# Tuning a nanobody against an antibiotic biosynthesis monooxygenase

The starting design was a 121-residue nanobody, modelled with all three of its binding loops against an antibiotic biosynthesis monooxygenase. It sat on a largely hydrophobic patch where the target's strands meet a helical region. Every structure and outcome here came from computation, and nothing was measured.

Target sequence: MIFIAVRFDVRPEHSDNWLTLVDDFTRATRNEPGNLFYDWSRSVDDPNKYTLLEAFADAEAGAAHVASEHFKAGMDTLAGAIAKTPEIIHVEVPGQGWSAMAELSPRP

Starting nanobody: QVQLQESGGGLVQAGGSLRLSCAASGRTYSIYNMGWFRQAPGTEREFVAAIYVIFRAPYYADSVKGRFTISIDKAKNTVYLQMNSLKPEDTAVYYCAADLGTGDPDDWDYWGQGTQVTVSS

Backbone model:
Amino acid sequence: MIFIAVRFDVRPEHSDNWLTLVDDFTRATRNEPGNLFYDWSRSVDDPNKYTLLEAFADAEAGAAHVASEHFKAGMDTLAGAIAKTPEIIHVEVPGQGWSAMAELSPRP
Amino acid sequence: QVQLQESGGGLVQAGGSLRLSCAASGRTYSIYNMGWFRQAPGTEREFVAAIYVIFRAPYYADSVKGRFTISIDKAKNTVYLQMNSLKPEDTAVYYCAADLGTGDPDDWDYWGQGTQVTVSS
Repeated sequence: MIFIAVRFDVRPEHSDNWLTLVDDFTRATRNEPGNLFYDWSRSVDDPNKYTLLEAFADAEAGAAHVASEHFKAGMDTLAGAIAKTPEIIHVEVPGQGWSAMAELSPRP
Repeated sequence: QVQLQESGGGLVQAGGSLRLSCAASGRTYSIYNMGWFRQAPGTEREFVAAIYVIFRAPYYADSVKGRFTISIDKAKNTVYLQMNSLKPEDTAVYYCAADLGTGDPDDWDYWGQGTQVTVSS
């Protein structure tokens, strides 16, 4: 899989509405056959910072994502809401999605 | 630091072909996009073609679609621009560029010195 983490600095006027702003992009990406996950998180230390964790099954899946109309529309929407260019980490690793953490289970 | 070195420029007749190469060295694992821009005298630098390195996903300016092909050899950290059906309008200095995804999307992070392509009529 191709695993990607993206760190966003969102303009303060858009931070509370960020998840609504990206909802169409998020839903369309999750509907791609090759998208394994697409997870938003907001920083507890800075309400203007969001992290995206995403993964694609392979390079062909990633190529379909960046060629999609919802990616183009998403980039245009995000450009109006971010304070600076997002930071990215990308890596190809073995596996397909999340695995269960064997060391920890919830108590009944 | 990333260093970029272009090669393969030259003189060719209209309708001919050239292949440009761009070798990347240094901290190449952080490169998100690699691509090509060009500039003719008296004009602004314009985008030609690029590739998302990890996806091997190419994208092109409309003026070169169907004539130019970008590819990557990840083992050599080298990007190629195959230029077919060349026109006099393609005459320019061609610059290799790399983007780490951490700067202004309109201002790529690293640039080569350029290689001249001249297409005679």

Residues are numbered sequentially along each chain, not by an antibody scheme.

The binder's CDR2 loop supplied much of the contact. Its Phe55 nestled among the target's Ile2, Ile4, Phe56, Gly62 and Val66, and its Ile54 lay against the target's Ile2, His90 and Val91. On the helical side, the binder's Tyr52 and Ala57 met the target's Val66 and Ala63, respectively. In CDR1, Tyr32 rested on the target's Ile88 and His90. CDR3 met a target loop at Thr85, through a backbone hydrogen bond from Gly103 and packing from Pro105.

Each mutant below was made from the best binder so far, called the parent sequence, and compared with it. All edits were to the binder.

## CDR1 and CDR3 around the target's Ile88

Grafting Gly101 to Ser onto the starting design improved its predicted grip on the target. The glycine had skimmed the target's stretch from Thr85 to Ile88, and the serine likewise only brushed Thr85, Pro86 and Ile88, while the binder's Pro105 lost its packing on Thr85. These contacts did not explain the gain, although serine is less flexible than glycine and may have steadied the loop. The edit was carried forward.

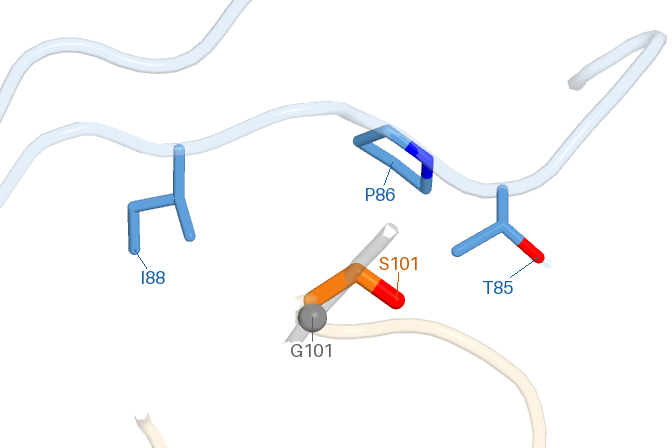
Gly101 to Ser beside the target's Thr85, Pro86 and Ile88, with the old residue in gray, the new one in orange and the target's residues in blue. These views use one predicted model apiece and draw its polar contacts as dashes; the discussion ignores those that don't recur across predictions.

The complex formed with a binder bearing Tyr29 to Phe and Tyr32 to Trp was predicted to be far tighter than with the parent sequence. Position 29 only grazed the target's His90 with either ring. Trp32 kept the tyrosine's contacts with the target's Ile88 and His90 and also reached Ile4, and the binder's Phe55 picked up the target's Ala63. The larger indole ring plausibly covered more of the hydrophobic strand surface, though the two edits were not tested apart. Both were kept.

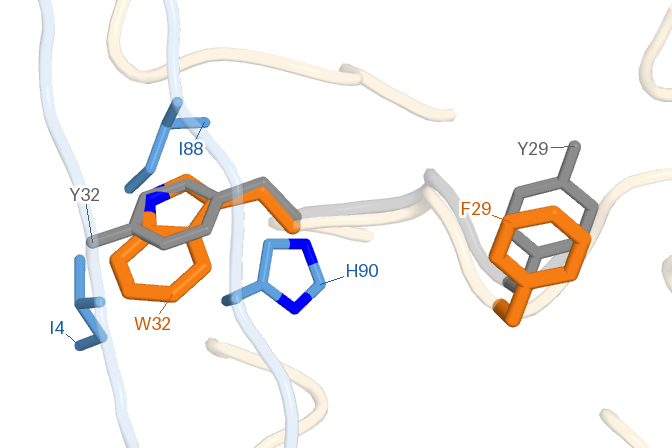
Tyr32 to Trp and Tyr29 to Phe, with the target's Ile4, Ile88 and His90.

Given Asn33 to Gln, Arg56 to Lys and Thr102 to Met, the binder was expected to bind more readily. Position 33 had no lasting contact before or after, and position 56 gave up a faint touch on the target's Ala59. Where Thr102 had hovered by the target's Thr85, Pro86 and Ile88, methionine settled against Val6, Met75, Pro86 and Ile88. A long, flexible, nonpolar side chain suits such surroundings, but the gain belonged to the three edits together. All three entered the parent sequence.

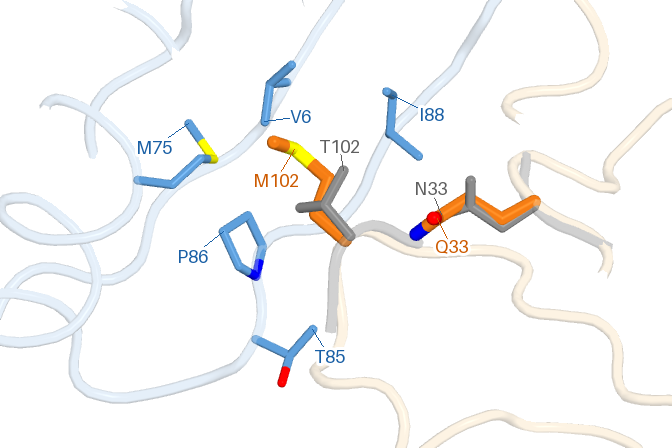
Thr102 to Met and Asn33 to Gln, with the target's Val6, Met75, Thr85, Pro86 and Ile88.

Following Trp32 to Tyr and Met102 to Thr, the target was predicted to be bound far worse than by the parent sequence. This double reversion removed the side chains that had reached the target's Ile4, Val6 and Met75 while sharing Ile88, and the mutant could not be placed reliably. Lost hydrophobic packing was the likely cause, though neither position could be singled out. Trp32 and Met102 stayed.

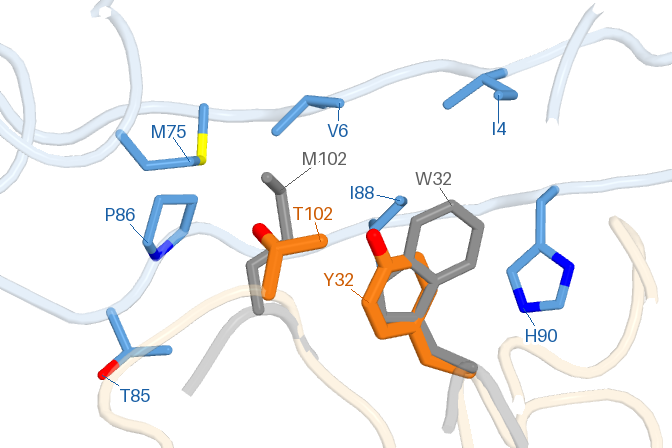
Met102 to Thr and Trp32 to Tyr, near target residues including Ile4, Val6, Met75, Ile88 and His90.

## The strands, the Thr85 loop and the helix

A mutant with Ser30 to Arg and Ile54 to Glu was compared with the parent sequence, and its computed binding was judged far worse. In the parent, Ser30 made a backbone hydrogen bond to the target's His90, whereas Arg30 merely brushed Ile88 and His90. Glu54 still lay on the target's Ile2 and His90, but lost Val91 and brought its negative charge close to Glu92. Repulsion, along with the cost of putting a carboxylate on a nonpolar surface, was a reasonable explanation. Both edits were dropped.

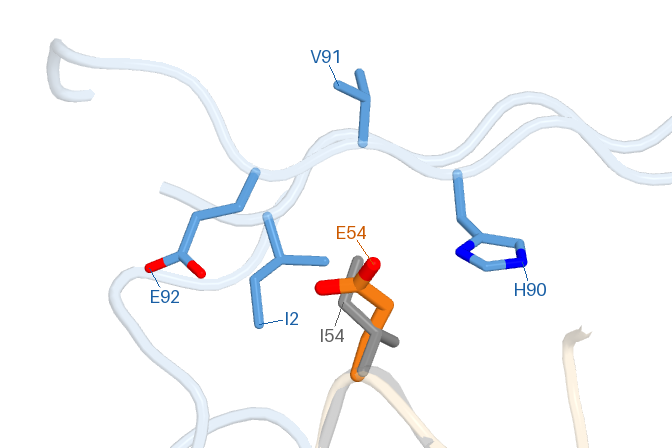
Ile54 to Glu, with the target's Ile2, His90, Val91 and Glu92.

For Ser101 to Ile, the predicted verdict was strongly detrimental. Isoleucine pressed on the target's Thr85, which serine had only grazed, but contacts elsewhere gave way. The binder's Ser30 lost its hydrogen bond, its Phe55 left the target's Ala63, and its Met102 left the target's Val6. The bulky, branched side chain seemed to gain a local contact by shifting the whole binder. Ser101 was retained.

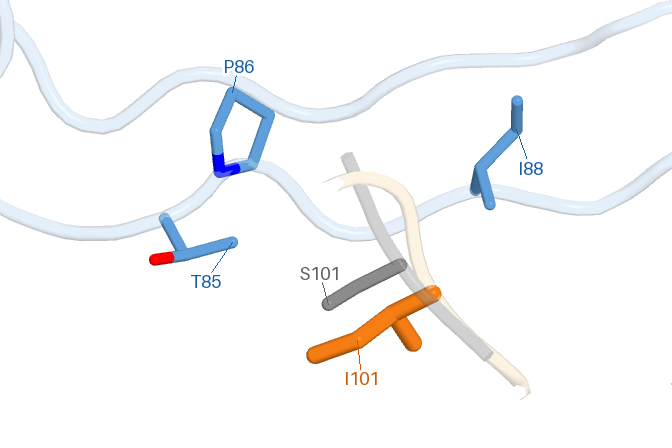
Ser101 to Ile, with the target's Thr85, Pro86 and Ile88.

Introducing Tyr52 to Leu into the parent sequence greatly loosened its modelled grip. Leucine still met the target's Val66, yet the binder's Ser30 hydrogen bond vanished, as did the contacts of Phe55 with the target's Ala63 and of Met102 with its Met75. Hydrophobicity alone was apparently not enough, and the flat tyrosine ring may have helped set the binder's angle. The edit was discarded.

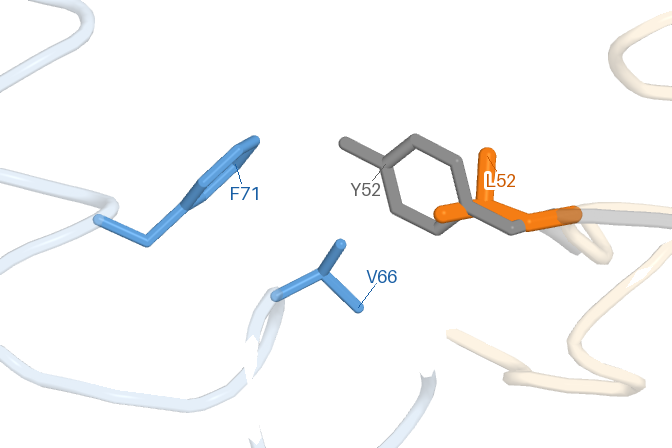
Tyr52 to Leu, with the target's Val66 and Phe71.

With Phe29 to Trp, Ala57 to Ile and Gly103 to Ser, the complex was expected to be much looser. In the parent, Ala57 sat against the target's Ala63, while Phe29 and Gly103 lightly touched its His90 and Thr85, respectively. Each edit added bulk, so crowding was possible, but no dependable arrangement emerged to show where. None was kept.

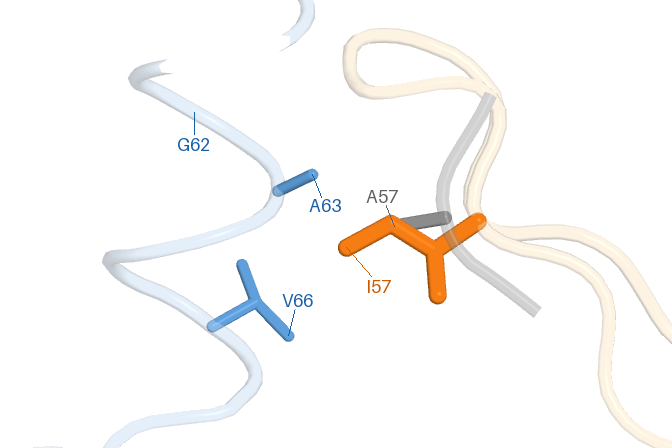
Ala57 to Ile, with the target's Gly62, Ala63 and Val66.

Carrying Trp32 to Tyr, Lys56 to Arg and Gly103 to Val, the binder was predicted to bind far less readily. Tyr32 held the target's Ile88 but no longer Ile4 or His90, and Arg56 added only glancing contacts with the target's Ala59 and Glu92. Val103 found new packing on the target's Ala79, Ile82 and Pro86, while the binder's Met102 slipped off Ile88 and its Ser30 hydrogen bond broke. New contacts at the edge apparently could not repay losses at the center, and the parent sequence stood.

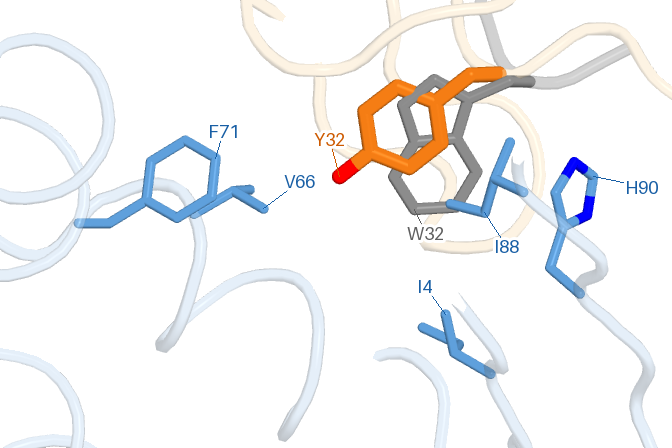
Trp32 to Tyr, with the target's Ile4, Val66, Phe71, Ile88 and His90.

## CDR2 and the patch around the target's Ile2

After Ile31 to Thr, Phe55 to Met and Ser101 to Leu, the target was expected to be held far more weakly. The binder's Ile31 and Ser101 had made only light contacts, whereas its Phe55 had bridged the target's strands and helix. Losing that ring could have hurt, as could bulk at position 101, given the earlier isoleucine result. The mutant's placement was too uncertain to tell, and it was set aside.

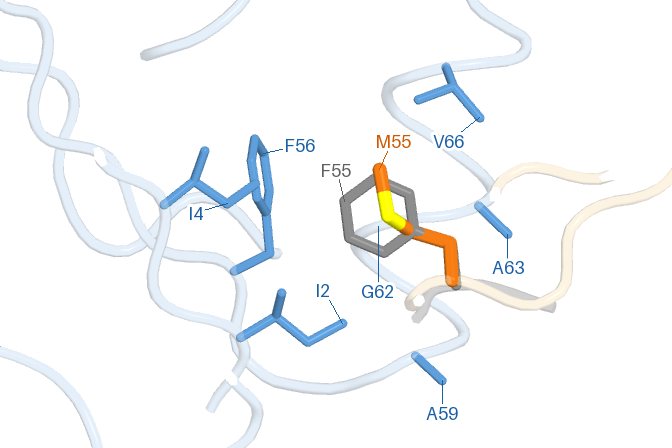
Phe55 to Met, among target residues including Ile2, Ile4, Phe56, Gly62, Ala63 and Val66.

The Ile54 to Thr mutant was weighed against the parent sequence, and its predicted binding was judged worse. Threonine kept the target's Ile2 but lost His90 and Val91, and the binder's neighboring Phe55 came away from the target's Phe56. Threonine branches like isoleucine but is shorter and polar, which suggested that this spot rewarded nonpolar reach. Ile54 remained.

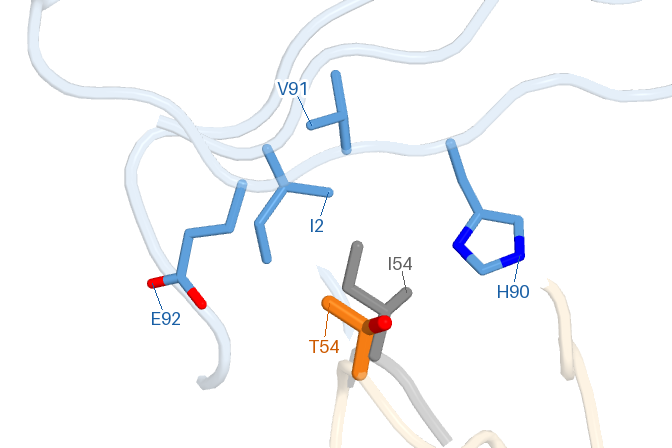
Ile54 to Thr, with the target's Ile2, His90, Val91 and Glu92.

For Tyr52 to Trp, Ile54 to Ala and Phe55 to Trp together, the computed verdict was severely detrimental. The edits enlarged both rings that had rested on the target's Val66 and trimmed the side chain that had covered its Ile2, His90 and Val91. This probably spoiled the loop's fit, although there was no trustworthy complex to inspect. The edits were rejected.

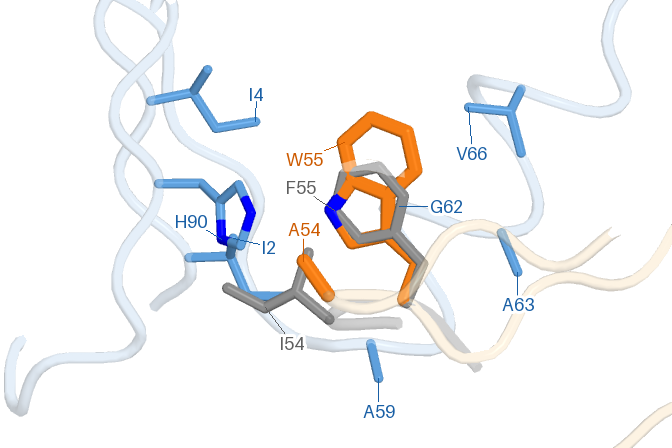
Phe55 to Trp and Ile54 to Ala, near target residues including Ile2, Ile4, Ala63, Val66 and His90.

## The target's His90 and the hydrophobic center

Grafting Ser30 to Arg alone onto the parent sequence left its predicted grip about the same. Arginine preserved the backbone hydrogen bond to the target's His90, a bond that evidently did not require serine, and the binder's Tyr52 gained contact with the target's Phe71. This pointed to Ile54 to Glu as the main problem in the earlier pairing. With no clear benefit, the edit was not adopted.

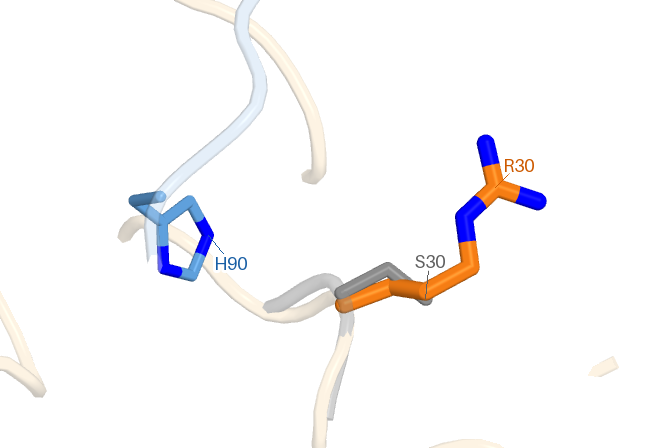
Ser30 to Arg, with the target's His90.

The complex with a binder bearing Tyr52 to Leu and Met102 to Val was modelled as far looser. Leu52 again stayed on the target's Val66, but Val102 made no stable contact, presumably being too short to follow methionine toward the target's Val6 and Met75. The binder also lost its Ser30 hydrogen bond, its Trp32 contact with the target's Ile4 and its Phe55 contact with the target's Phe56. Since Leu52 was very costly alone, valine's share was unclear. Neither edit was kept.

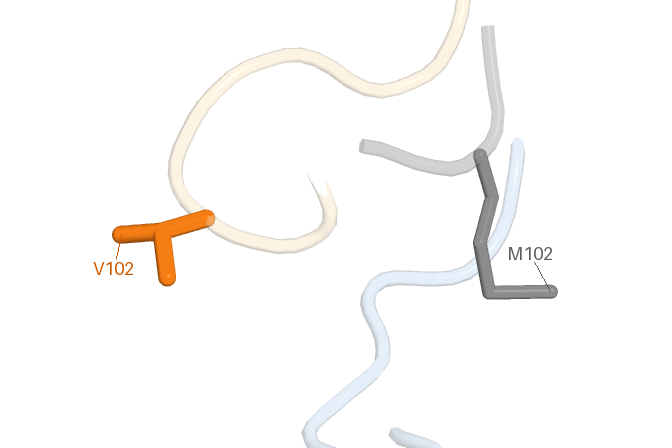
Met102 to Val, with the old binder laid onto the new pose and no target residue close enough to draw.

With Phe55 changed to Arg, the binder was predicted to bind much less readily. Phenylalanine had fitted among the target's Ile2, Ile4, Phe56, Gly62, Ala63 and Val66, and with arginine no convincing binding position was found. That lining offered no acidic partner, so burying a positive charge there was probably too costly. Phe55 stayed.

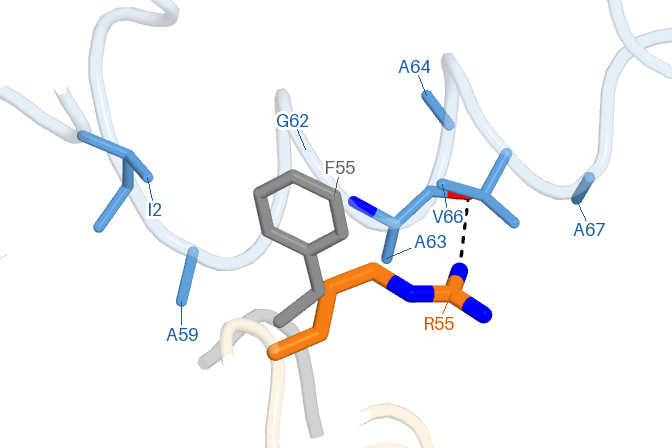
Phe55 to Arg, near target residues including Ile2, Gly62, Ala63 and Val66.

Following Ser30 to Ile, Trp32 to Glu and Gly103 to Pro, computed binding was far worse than for the parent sequence. Glutamate put a charge in place of the ring that had covered the target's Ile4, Ile88 and His90. Proline may also have bent CDR3, and isoleucine may have disturbed the hydrogen bond at position 30. Without a reliable structure these remained guesses, and the mutant was dropped.

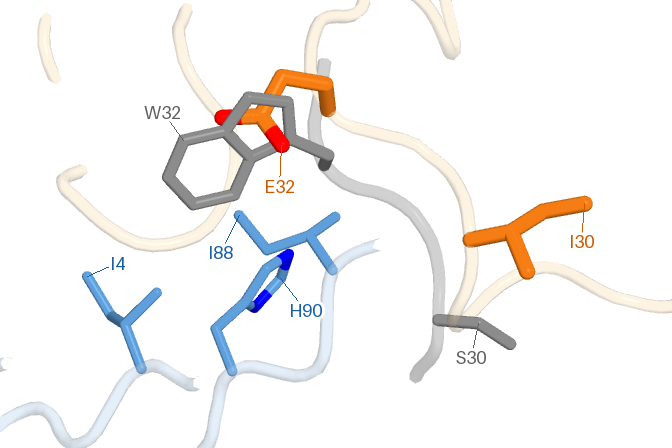
Trp32 to Glu and Ser30 to Ile, with the target's Ile4, Ile88 and His90.

A mutant with Ala57 to Trp, Ser101 to Gln and Met102 to Val was set against the parent sequence, and its predicted binding was judged far worse. Tryptophan may have been too large for alanine's place against the target's Ala63, glutamine added bulk near its Thr85, and valine lacked methionine's reach. The binder's position was left unresolved, so none of these explanations could be checked. The parent sequence was retained.

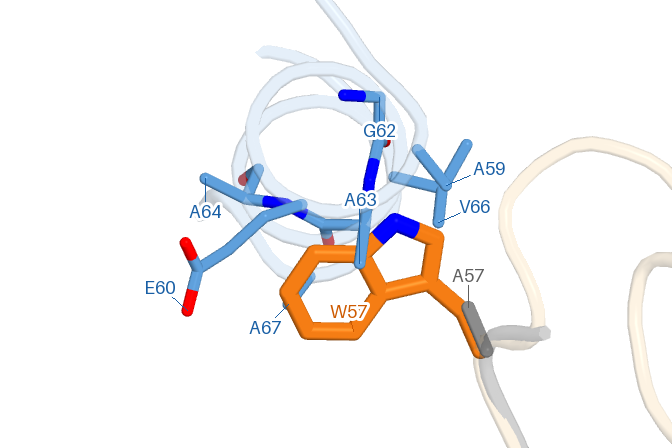
Ala57 to Trp, with the mutant laid onto the earlier design's pose beside target residues including Ala59, Glu60, Ala63 and Val66.

## The whole interface

The best design overall carried Tyr29 to Phe, Tyr32 to Trp, Asn33 to Gln, Arg56 to Lys, Gly101 to Ser and Thr102 to Met. It was predicted to bind far better than the starting design, with moderate confidence in the modelled interface.

Final nanobody: QVQLQESGGGLVQAGGSLRLSCAASGRTFSIWQMGWFRQAPGTEREFVAAIYVIFKAPYYADSVKGRFTISIDKAKNTVYLQMNSLKPEDTAVYYCAADLSMGDPDDWDYWGQGTQVTVSS

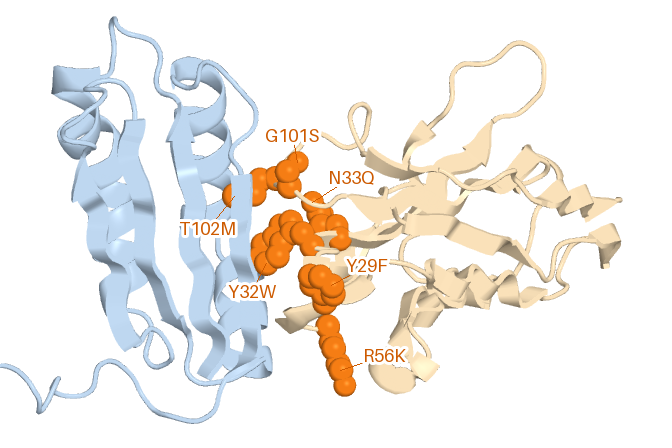
The whole final complex, with the target in pale blue, the binder in pale orange and the side chains that differ from the start as orange spheres.

The predictions favored a binder that covered this target's hydrophobic patch with closely fitted side chains. In CDR2, that meant phenylalanine at 55 between the strands and the helix, nonpolar isoleucine at 54, and tyrosine at 52 against the target's Val66. The other loops did best with a broad tryptophan ring at 32 over the target's Ile4, Ile88 and His90, and a long methionine at 102 reaching its Val6 and Met75, although both were only ever changed alongside other positions.

Around these anchors, the predictions favored small residues: serine at 101 and, on weaker evidence, alanine at 57 and glycine at 103. Position 30 could make its backbone hydrogen bond with either serine or arginine. The changes they argued against were a charge at 55, an acidic or shorter polar residue at 54, leucine at 52, smaller side chains at 32 and 102, and extra bulk at the rim that gained a local contact at the expense of the central ones.